# Redesigning a minibinder for archease, from V40A to Y3D/A9F/R43Y

## The two chains and the site

The target is archease from an Ignavibacteria bacterium, possibly one domain of it: MDNNTKYRFLEHTADIAVEVRGETLEELFNNSAQAWLEAVLGGDFVPYINDVKDVTLRELSSEELLVGFLSELNYLLFVHRWIPARVSGLTIEKDGDELLLIARLEGEEFSIERHSLKEEIKAVTFHNMNIVKQNNEFVTRIVFDI

The binder is an 87-residue minibinder, which begins as: GSYELGGNPIIINLPPDVSYELMVEAARKYSSRRASVISVSRRLGDDAYAKIHVRYRDEEVAEEVVEKIVEFFRERGIEVSVEYERQ

Structures and outcomes alike are computed: a model's judgement of the predicted interface, not a laboratory measurement, decides how each candidate fares.

The starting design lays its strand 2 along the target strand that runs from D51 to E59. Binder I38 and V40 pair with target T56 and D54 through their backbones. Around this seam the target shows many acids, and binder arginines meet several of them: R28 pairs with E93, R43 with E109, R55 with E72 and R57 with E59. Binder Y20, on helix 1, hydrogen-bonds to D54, and Y3, in a loop, rests on V67, G68, S71 and F126.

## V40A/Y49H/E85K

What happens when V40, in the middle of strand 2, is trimmed to alanine while Y49 becomes histidine and E85 becomes lysine? V40 pairs with D54 through its backbone; Y49 and E85 only graze K53 and Y75.

Predicted binding is essentially unchanged, so the starting design remains the best design so far. A40 keeps the backbone pairing, while H49 and K85 hold no lasting contact. R33 gains contacts with R58 and E98. A backbone bond does not depend on the side chain, which may be why the alanine is tolerated.

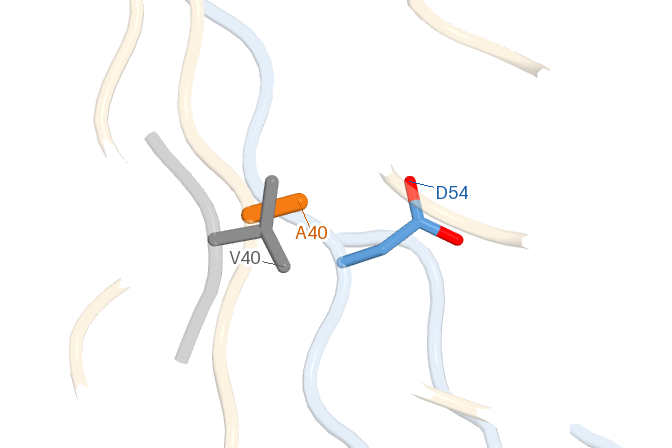
Close-up of V40A, with the old side chain in gray, the new one in orange and target residue D54 in blue. In every panel, a dashed line is a polar contact in that particular model; the text counts only contacts that most of the models share.

## V24K/R28N/I38Y

Can helix 1 and strand 2 take more polar or larger groups? V24 rests on D54. R28 forms a salt bridge with E93 and lies against L100 and I102. I38 pairs with T56 through its backbone.

The modelled interface deteriorates, and none of the three is kept. The model settles on no reliable placement for this candidate, so its new contacts cannot be read. Asparagine carries no charge to offer E93, a plausible part of the loss, though the three replacements are not separated.

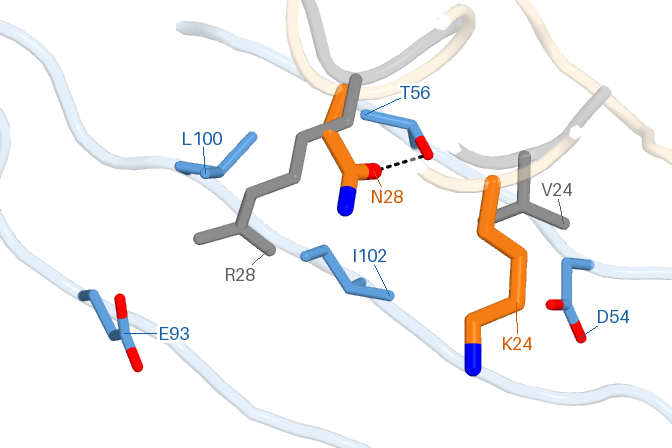
Close-up of V24K and R28N, with target residues D54, T56, E93, L100 and I102.

## V40A

What does the alanine at position 40 do alone, on the starting design? The valine it replaces has its backbone paired with D54.

Computed binding goes up, and V40A is carried forward. A40 now sits against K53, and the backbone pairing shifts by one residue: V37 pairs with T56 and S39 with D54, in place of I38 and V40. R28 also gains a backbone hydrogen bond to R58. The smaller side chain may give the strand room to settle this way.

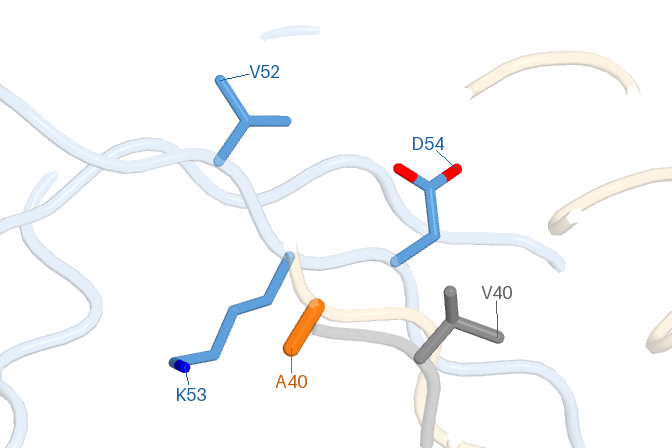
Close-up of V40A, with target residues V52, K53 and D54.

## A40L

If alanine suits position 40, would a larger greasy side chain do more? A40 rests on K53.

This replacement is expected to hurt badly, and A40 stays. L40 only skims V52 and K53, while Y20 loses its contact with V52 and V24 its contact with D54. Leucine's bulk is probably too much for this spot.

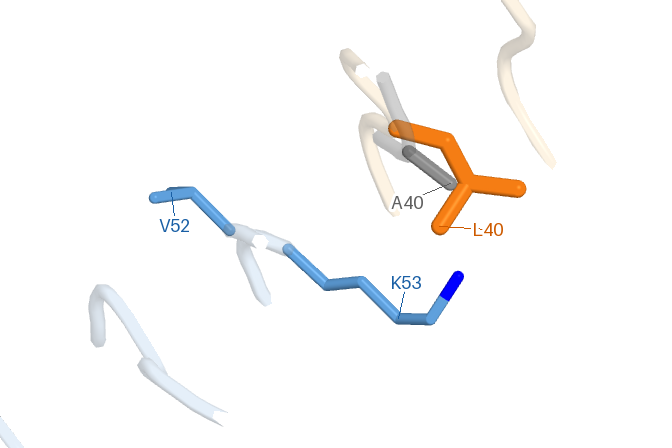
Close-up of A40L, with target residues V52 and K53.

## R33E/S36M/R55F

Here two arginines go at once. R33, in a loop, rests on L60; S36, nearby, touches L57; and R55, on strand 3, forms a salt bridge with E72 and lies against Y75. Can glutamate, methionine and phenylalanine take over?

Predicted binding is sharply reduced, and the best design so far stands. No dependable pose emerges. Phenylalanine could still meet Y75 but cannot pair with the charge of E72, which may contribute; the trial cannot apportion the blame.

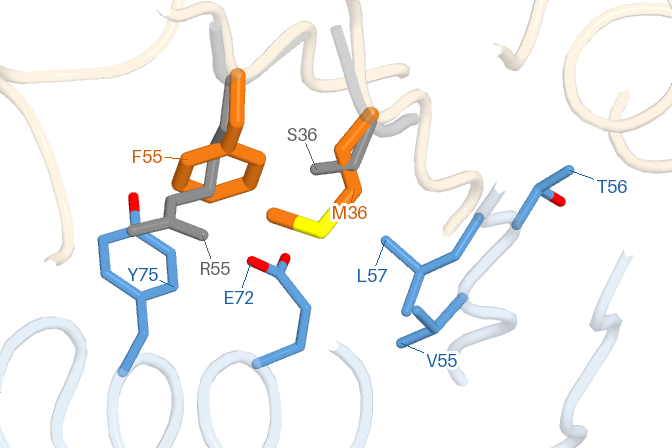
Close-up of S36M and R55F, the variant laid onto the earlier design's pose, with target residues V55, T56, L57, E72 and Y75.

## P9W/V37Y/R55W

Would large aromatic groups fill the area near Y75? P9, on strand 1, lies lightly near Y75 and H80, V37 pairs with T56 through its backbone, and R55 holds E72 and Y75.

The modelled interface deteriorates severely, and nothing is adopted. The new aromatic groups have no trustworthy position to interpret. Three much bulkier side chains may simply crowd the interface, but which one matters most is unknown.

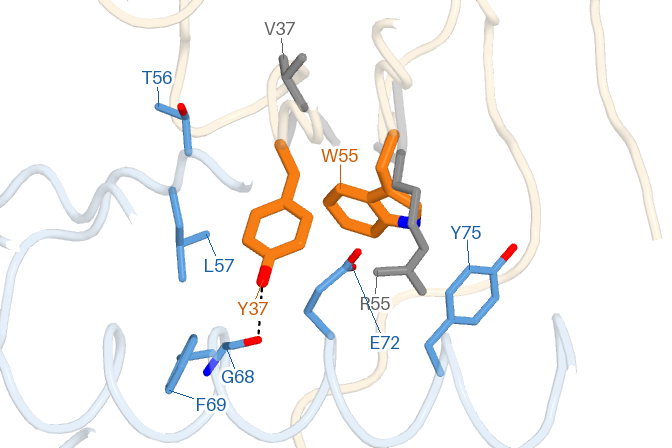
Close-up of V37Y and R55W, with target residues T56, L57, G68, F69, E72 and Y75.

## I38R

Could another arginine profit from the acidic surroundings? I38, on strand 2, rests on Y75.

Computed binding goes down by a wide margin, so the isoleucine remains. R38 does reach L57 and E72, and V24 picks up I102. In exchange, Y20 loses its hydrogen bond to the D54 side chain, S31 loses its own to R58, and R55 no longer lies against E72. The new contacts probably fail to repay that disruption.

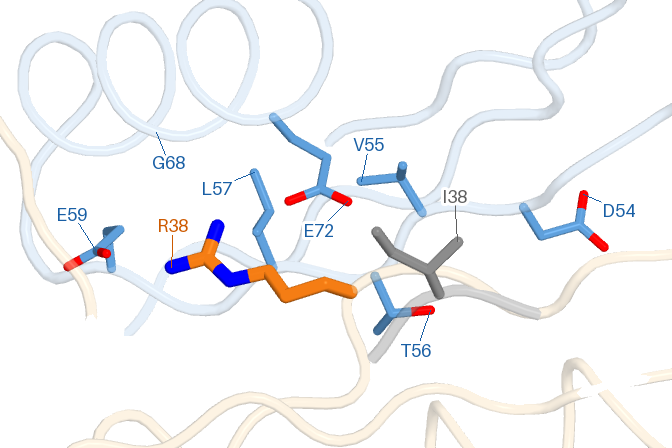
Close-up of I38R, with target residues D54, V55, T56, L57, E59, G68 and E72.

## Y20F/I38V/S41T

These are small changes on paper. Y20 hydrogen-bonds to both the backbone and the side chain of D54 and touches V52 and R104; I38 rests on Y75; S41 pairs with V52 through its backbone. Does the interface survive them?

The combination is expected to hurt greatly, and it is set aside. Its pose is too uncertain to give contacts. Phenylalanine lacks the hydroxyl that tyrosine uses for hydrogen bonding, a likely but unisolated factor.

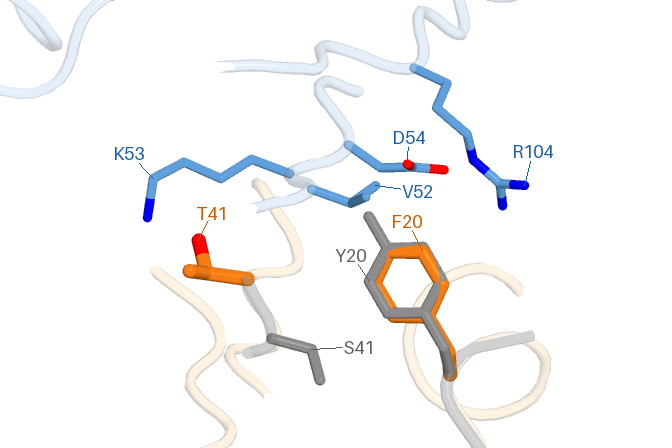
Close-up of Y20F and S41T, with target residues V52, K53, D54 and R104.

## Y49D/R55Y/R57Q

Now Y49 hydrogen-bonds to K53, R55 pairs with E72, and R57 pairs with E59. What if they become aspartate, tyrosine and glutamine?

Predicted binding is strongly reduced, and all three originals stay. The model offers no firm placement. Two positive charges facing target acids are gone, which probably weakens the match, although the share of each replacement is open.

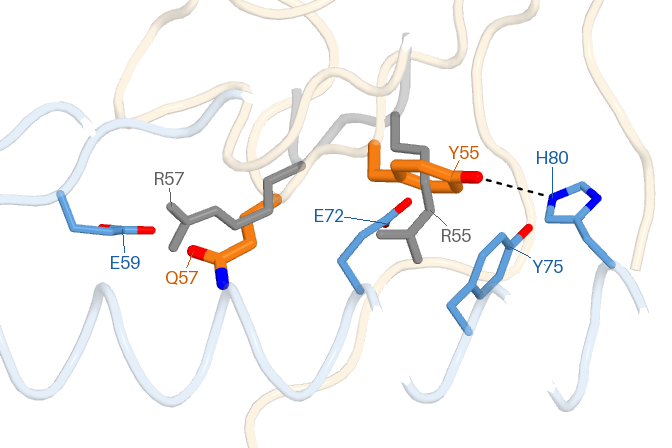
Close-up of R55Y and R57Q, with target residues E59, E72, Y75 and H80.

## S36Q/V37Q/R55N

Can neutral polar side chains serve along this edge? S36 touches L57, V37 pairs with T56 through its backbone, and R55 holds E72 and Y75.

The modelled interface again worsens by a large step, and the best design so far is untouched. No reliable contacts can be listed. Asparagine is shorter than arginine and uncharged, so a weaker hold on E72 is a reasonable suspicion, not a proven cause.

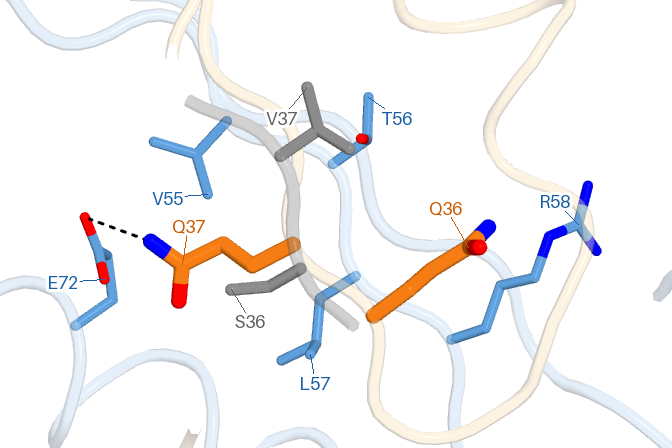
Close-up of S36Q and V37Q, with target residues V55, T56, L57, R58 and E72.

## E21N/S31R/S39A

E21, on helix 1, forms a salt bridge with R104. S31 rests on T56 and hydrogen-bonds to R58 through both its backbone and its side chain. S39 pairs with D54 through its backbone. Can asparagine, arginine and alanine replace them?

Computed binding goes down steeply, and none is retained. The pose is unresolved. Arginine at position 31 would bring a positive charge close to the target's own R58, a probable source of repulsion, but the other two changes may also matter.

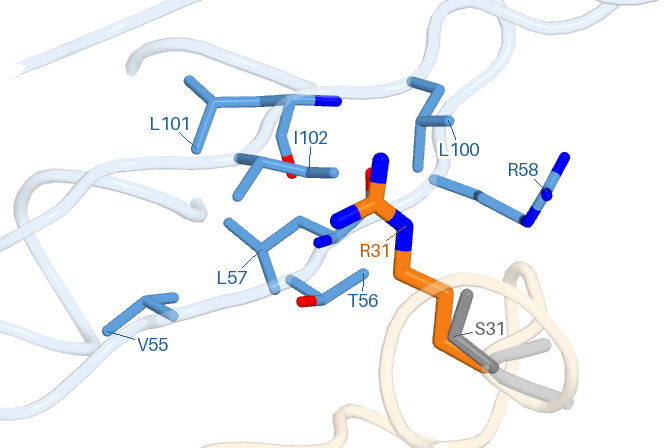
Close-up of S31R, the variant laid onto the earlier design's pose, with target residues V55, T56, L57, R58, L100, L101 and I102.

## R55I

What does position 55 contribute when it alone changes? R55 forms a salt bridge with E72 and lies against E72 and Y75; isoleucine is greasy and uncharged.

This single replacement is expected to hurt severely, so R55 stays. The candidate has no well-defined pose. Losing the positive charge opposite E72 is the likeliest reason.

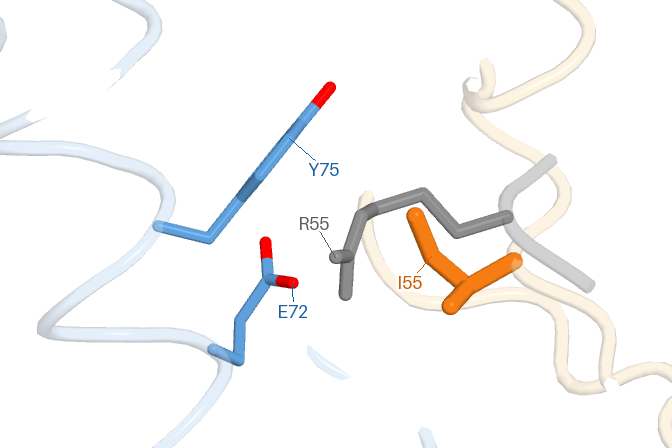
Close-up of R55I, with target residues E72 and Y75.

## Y20L/A40V/H53V

Would a greasier face do better? Y20 holds D54 and touches V52 and R104, A40 rests on K53, and H53, on strand 3, lies loosely near Y75 and H80.

Predicted binding is much reduced, and the three changes are dropped. Where the new side chains would sit remains unclear. Leucine cannot make tyrosine's hydrogen bonds to D54, which may be part of the answer.

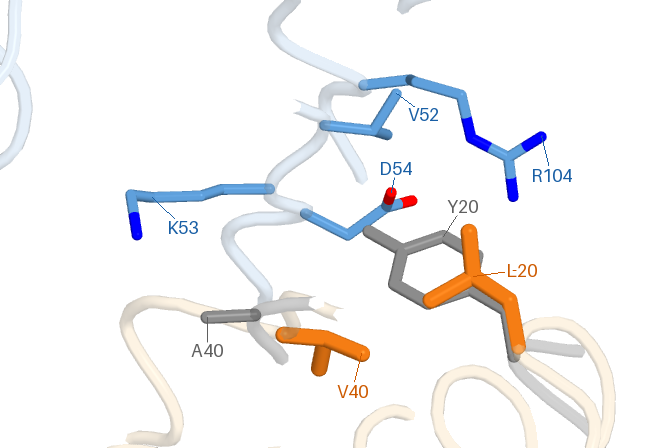
Close-up of Y20L and A40V, the variant laid onto the earlier design's pose, with target residues V52, K53, D54 and R104.

## S39T/R42L/R57A

This candidate gives up two salt bridges, R42 with D51 and R57 with E59, and turns S39 into threonine, whose backbone would have to keep pairing with D54. Is that too much to surrender?

The modelled interface improves, and all three replacements are carried forward. T39 keeps the backbone pairing, L42 rests on D51, A57 has no lasting contact, and I38 gains L76. The contacts do not say which change helps; they suggest only that these two charges are dispensable in this combination.

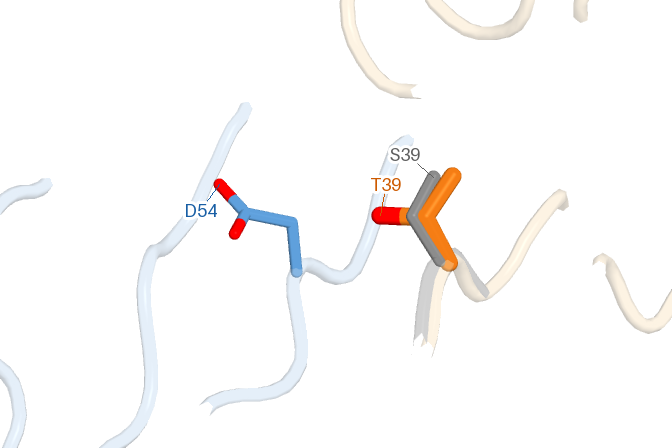
Close-up of S39T, with target residue D54.

## R33D

With R57 gone, R33 is the residue paired with E59, and it also rests on R58 and L60. What if its charge is reversed?

Computed binding drops heavily, and R33 is kept. No settled pose is available. Aspartate would set a negative charge near the negative E59, so repulsion is a natural explanation.

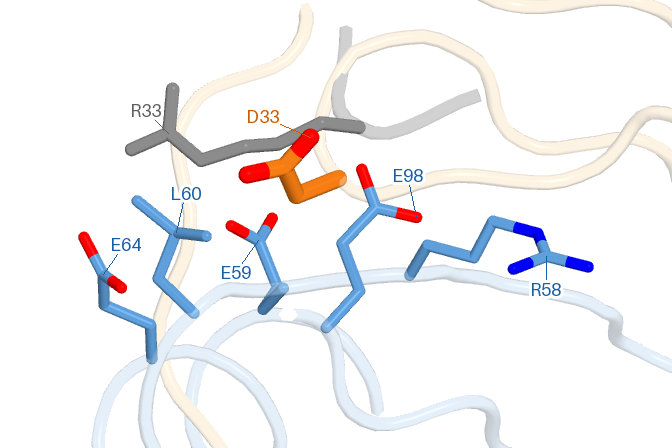
Close-up of R33D, the variant laid onto the earlier design's pose, with target residues R58, E59, L60, E64 and E98.

## V24I

Can V24, which rests on D54 from helix 1, gain from one more carbon?

Predicted binding is reduced, plainly though not drastically, and valine stays. I24 still rests on D54, but Y3 loses G68 and S71, and S36 loses L57. The local contact does not explain the result; the slightly larger side chain may shift the binder as a whole.

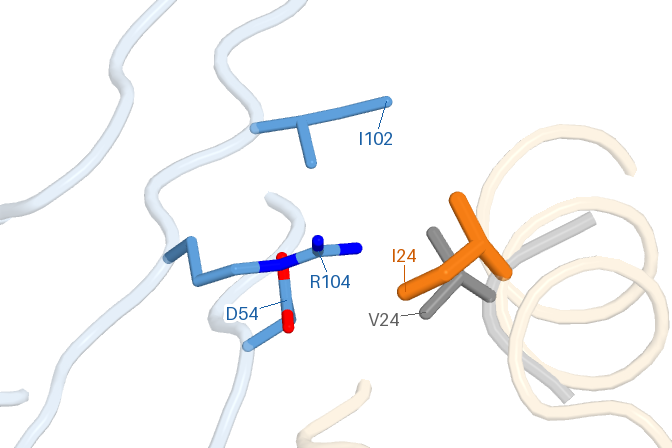
Close-up of V24I, with target residues D54, I102 and R104.

## G7E/P9A/V37S

G7, in a loop, has no lasting contact; P9 brushes Y75; V37 pairs with T56 through its backbone. What do glutamate, alanine and serine bring?

The modelled interface improves by a large margin, and all three are carried forward. E7 rests on V79, A9 still brushes Y75, and S37 hydrogen-bonds to E72. S2 gains hydrogen bonds to E59 through both its backbone and its side chain, and R33 now touches E59. Y3 loses G68 and S71, and S31 loses its backbone bond to R58. The added polar contacts may explain the gain, but the credit belongs to the trio.

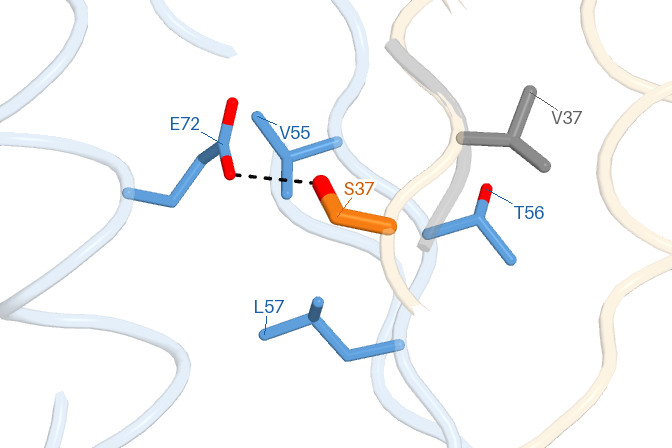
Close-up of V37S, with target residues V55, T56, L57 and E72.

## Y3D/A9F/R43Y

Y3 rests on V67 and F126, A9 brushes Y75, and R43, on strand 2, forms a salt bridge with D51. Can aspartate, phenylalanine and tyrosine do better?

Together they are expected to hurt greatly, and none is adopted. F9 does settle on Y75 and H80, but D3 touches nothing lasting and Y43 only skims N50 and D51. S2 loses both hydrogen bonds to E59, and E85 loses its own to H80. Tyrosine has no positive charge for D51, a likely part of the cost.

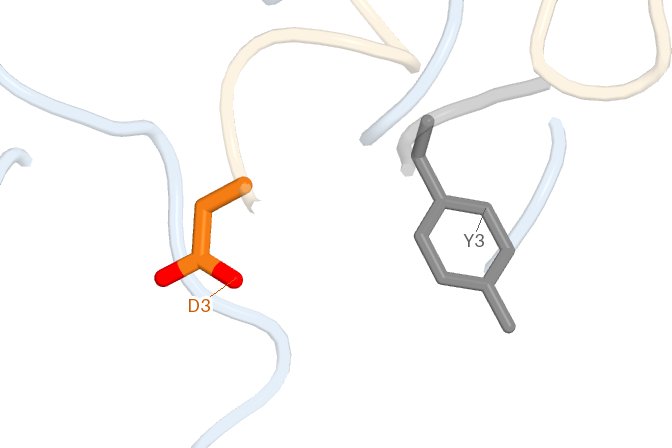
Close-up of Y3D, the old binder laid onto the new pose, with no target residue close enough to be drawn.

## The design that stands at the end

The best design overall carries V40A, S39T, R42L, R57A, G7E, P9A and V37S, and its predicted binding is far better than that of the start: GSYELGENAIIINLPPDVSYELMVEAARKYSSRRASSITASLRLGDDAYAKIHVRYADEEVAEEVVEKIVEFFRERGIEVSVEYERQ

In its modelled complex, I38 and A40 again pair with T56 and D54, as in the starting design, and L42 pairs with V52.

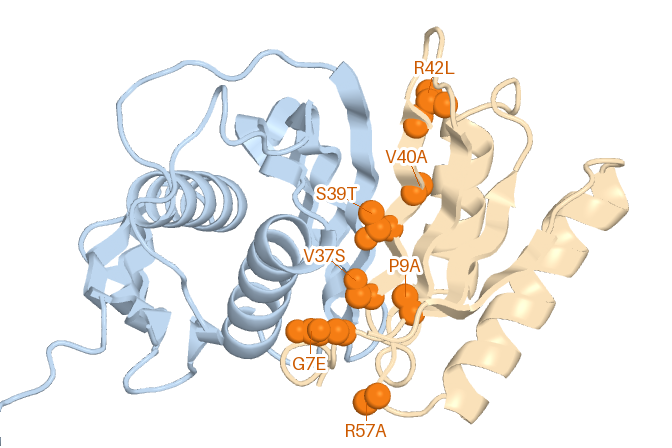
The whole final complex, target in pale blue and binder in pale orange, with the side chains that differ from the start as orange spheres.

## What this target wants from a binder

The predictions favor a strand laid along target residues D51 to T56, with a small side chain at its center. At position 40 alanine beats valine and leucine is far worse, so bulk there is best avoided. At position 38 a greasy residue is favored: arginine alone is costly, while tyrosine and valine appear only in losing combinations.

Positive charge matters where it meets particular acids. Position 55 wants arginine opposite E72: isoleucine alone fails badly in the predictions, and every group of edits that removes this arginine fares as poorly. Position 33 also wants arginine, near E59, and an acid there is harmful. Yet not every arginine is needed, since R42 and R57 leave together in a candidate that improves.

On helix 1, position 24 prefers valine to isoleucine. Tyrosine at position 20, with its hydrogen bonds to D54, and arginine at position 28, facing E93, look worth keeping, though their replacements were tried only in company. The same doubt covers Y3 against V67 and F126, and R43 beside D51. Position 37 accepts serine within the most helpful trio, whereas tyrosine and glutamine there appear only in groups that fare badly.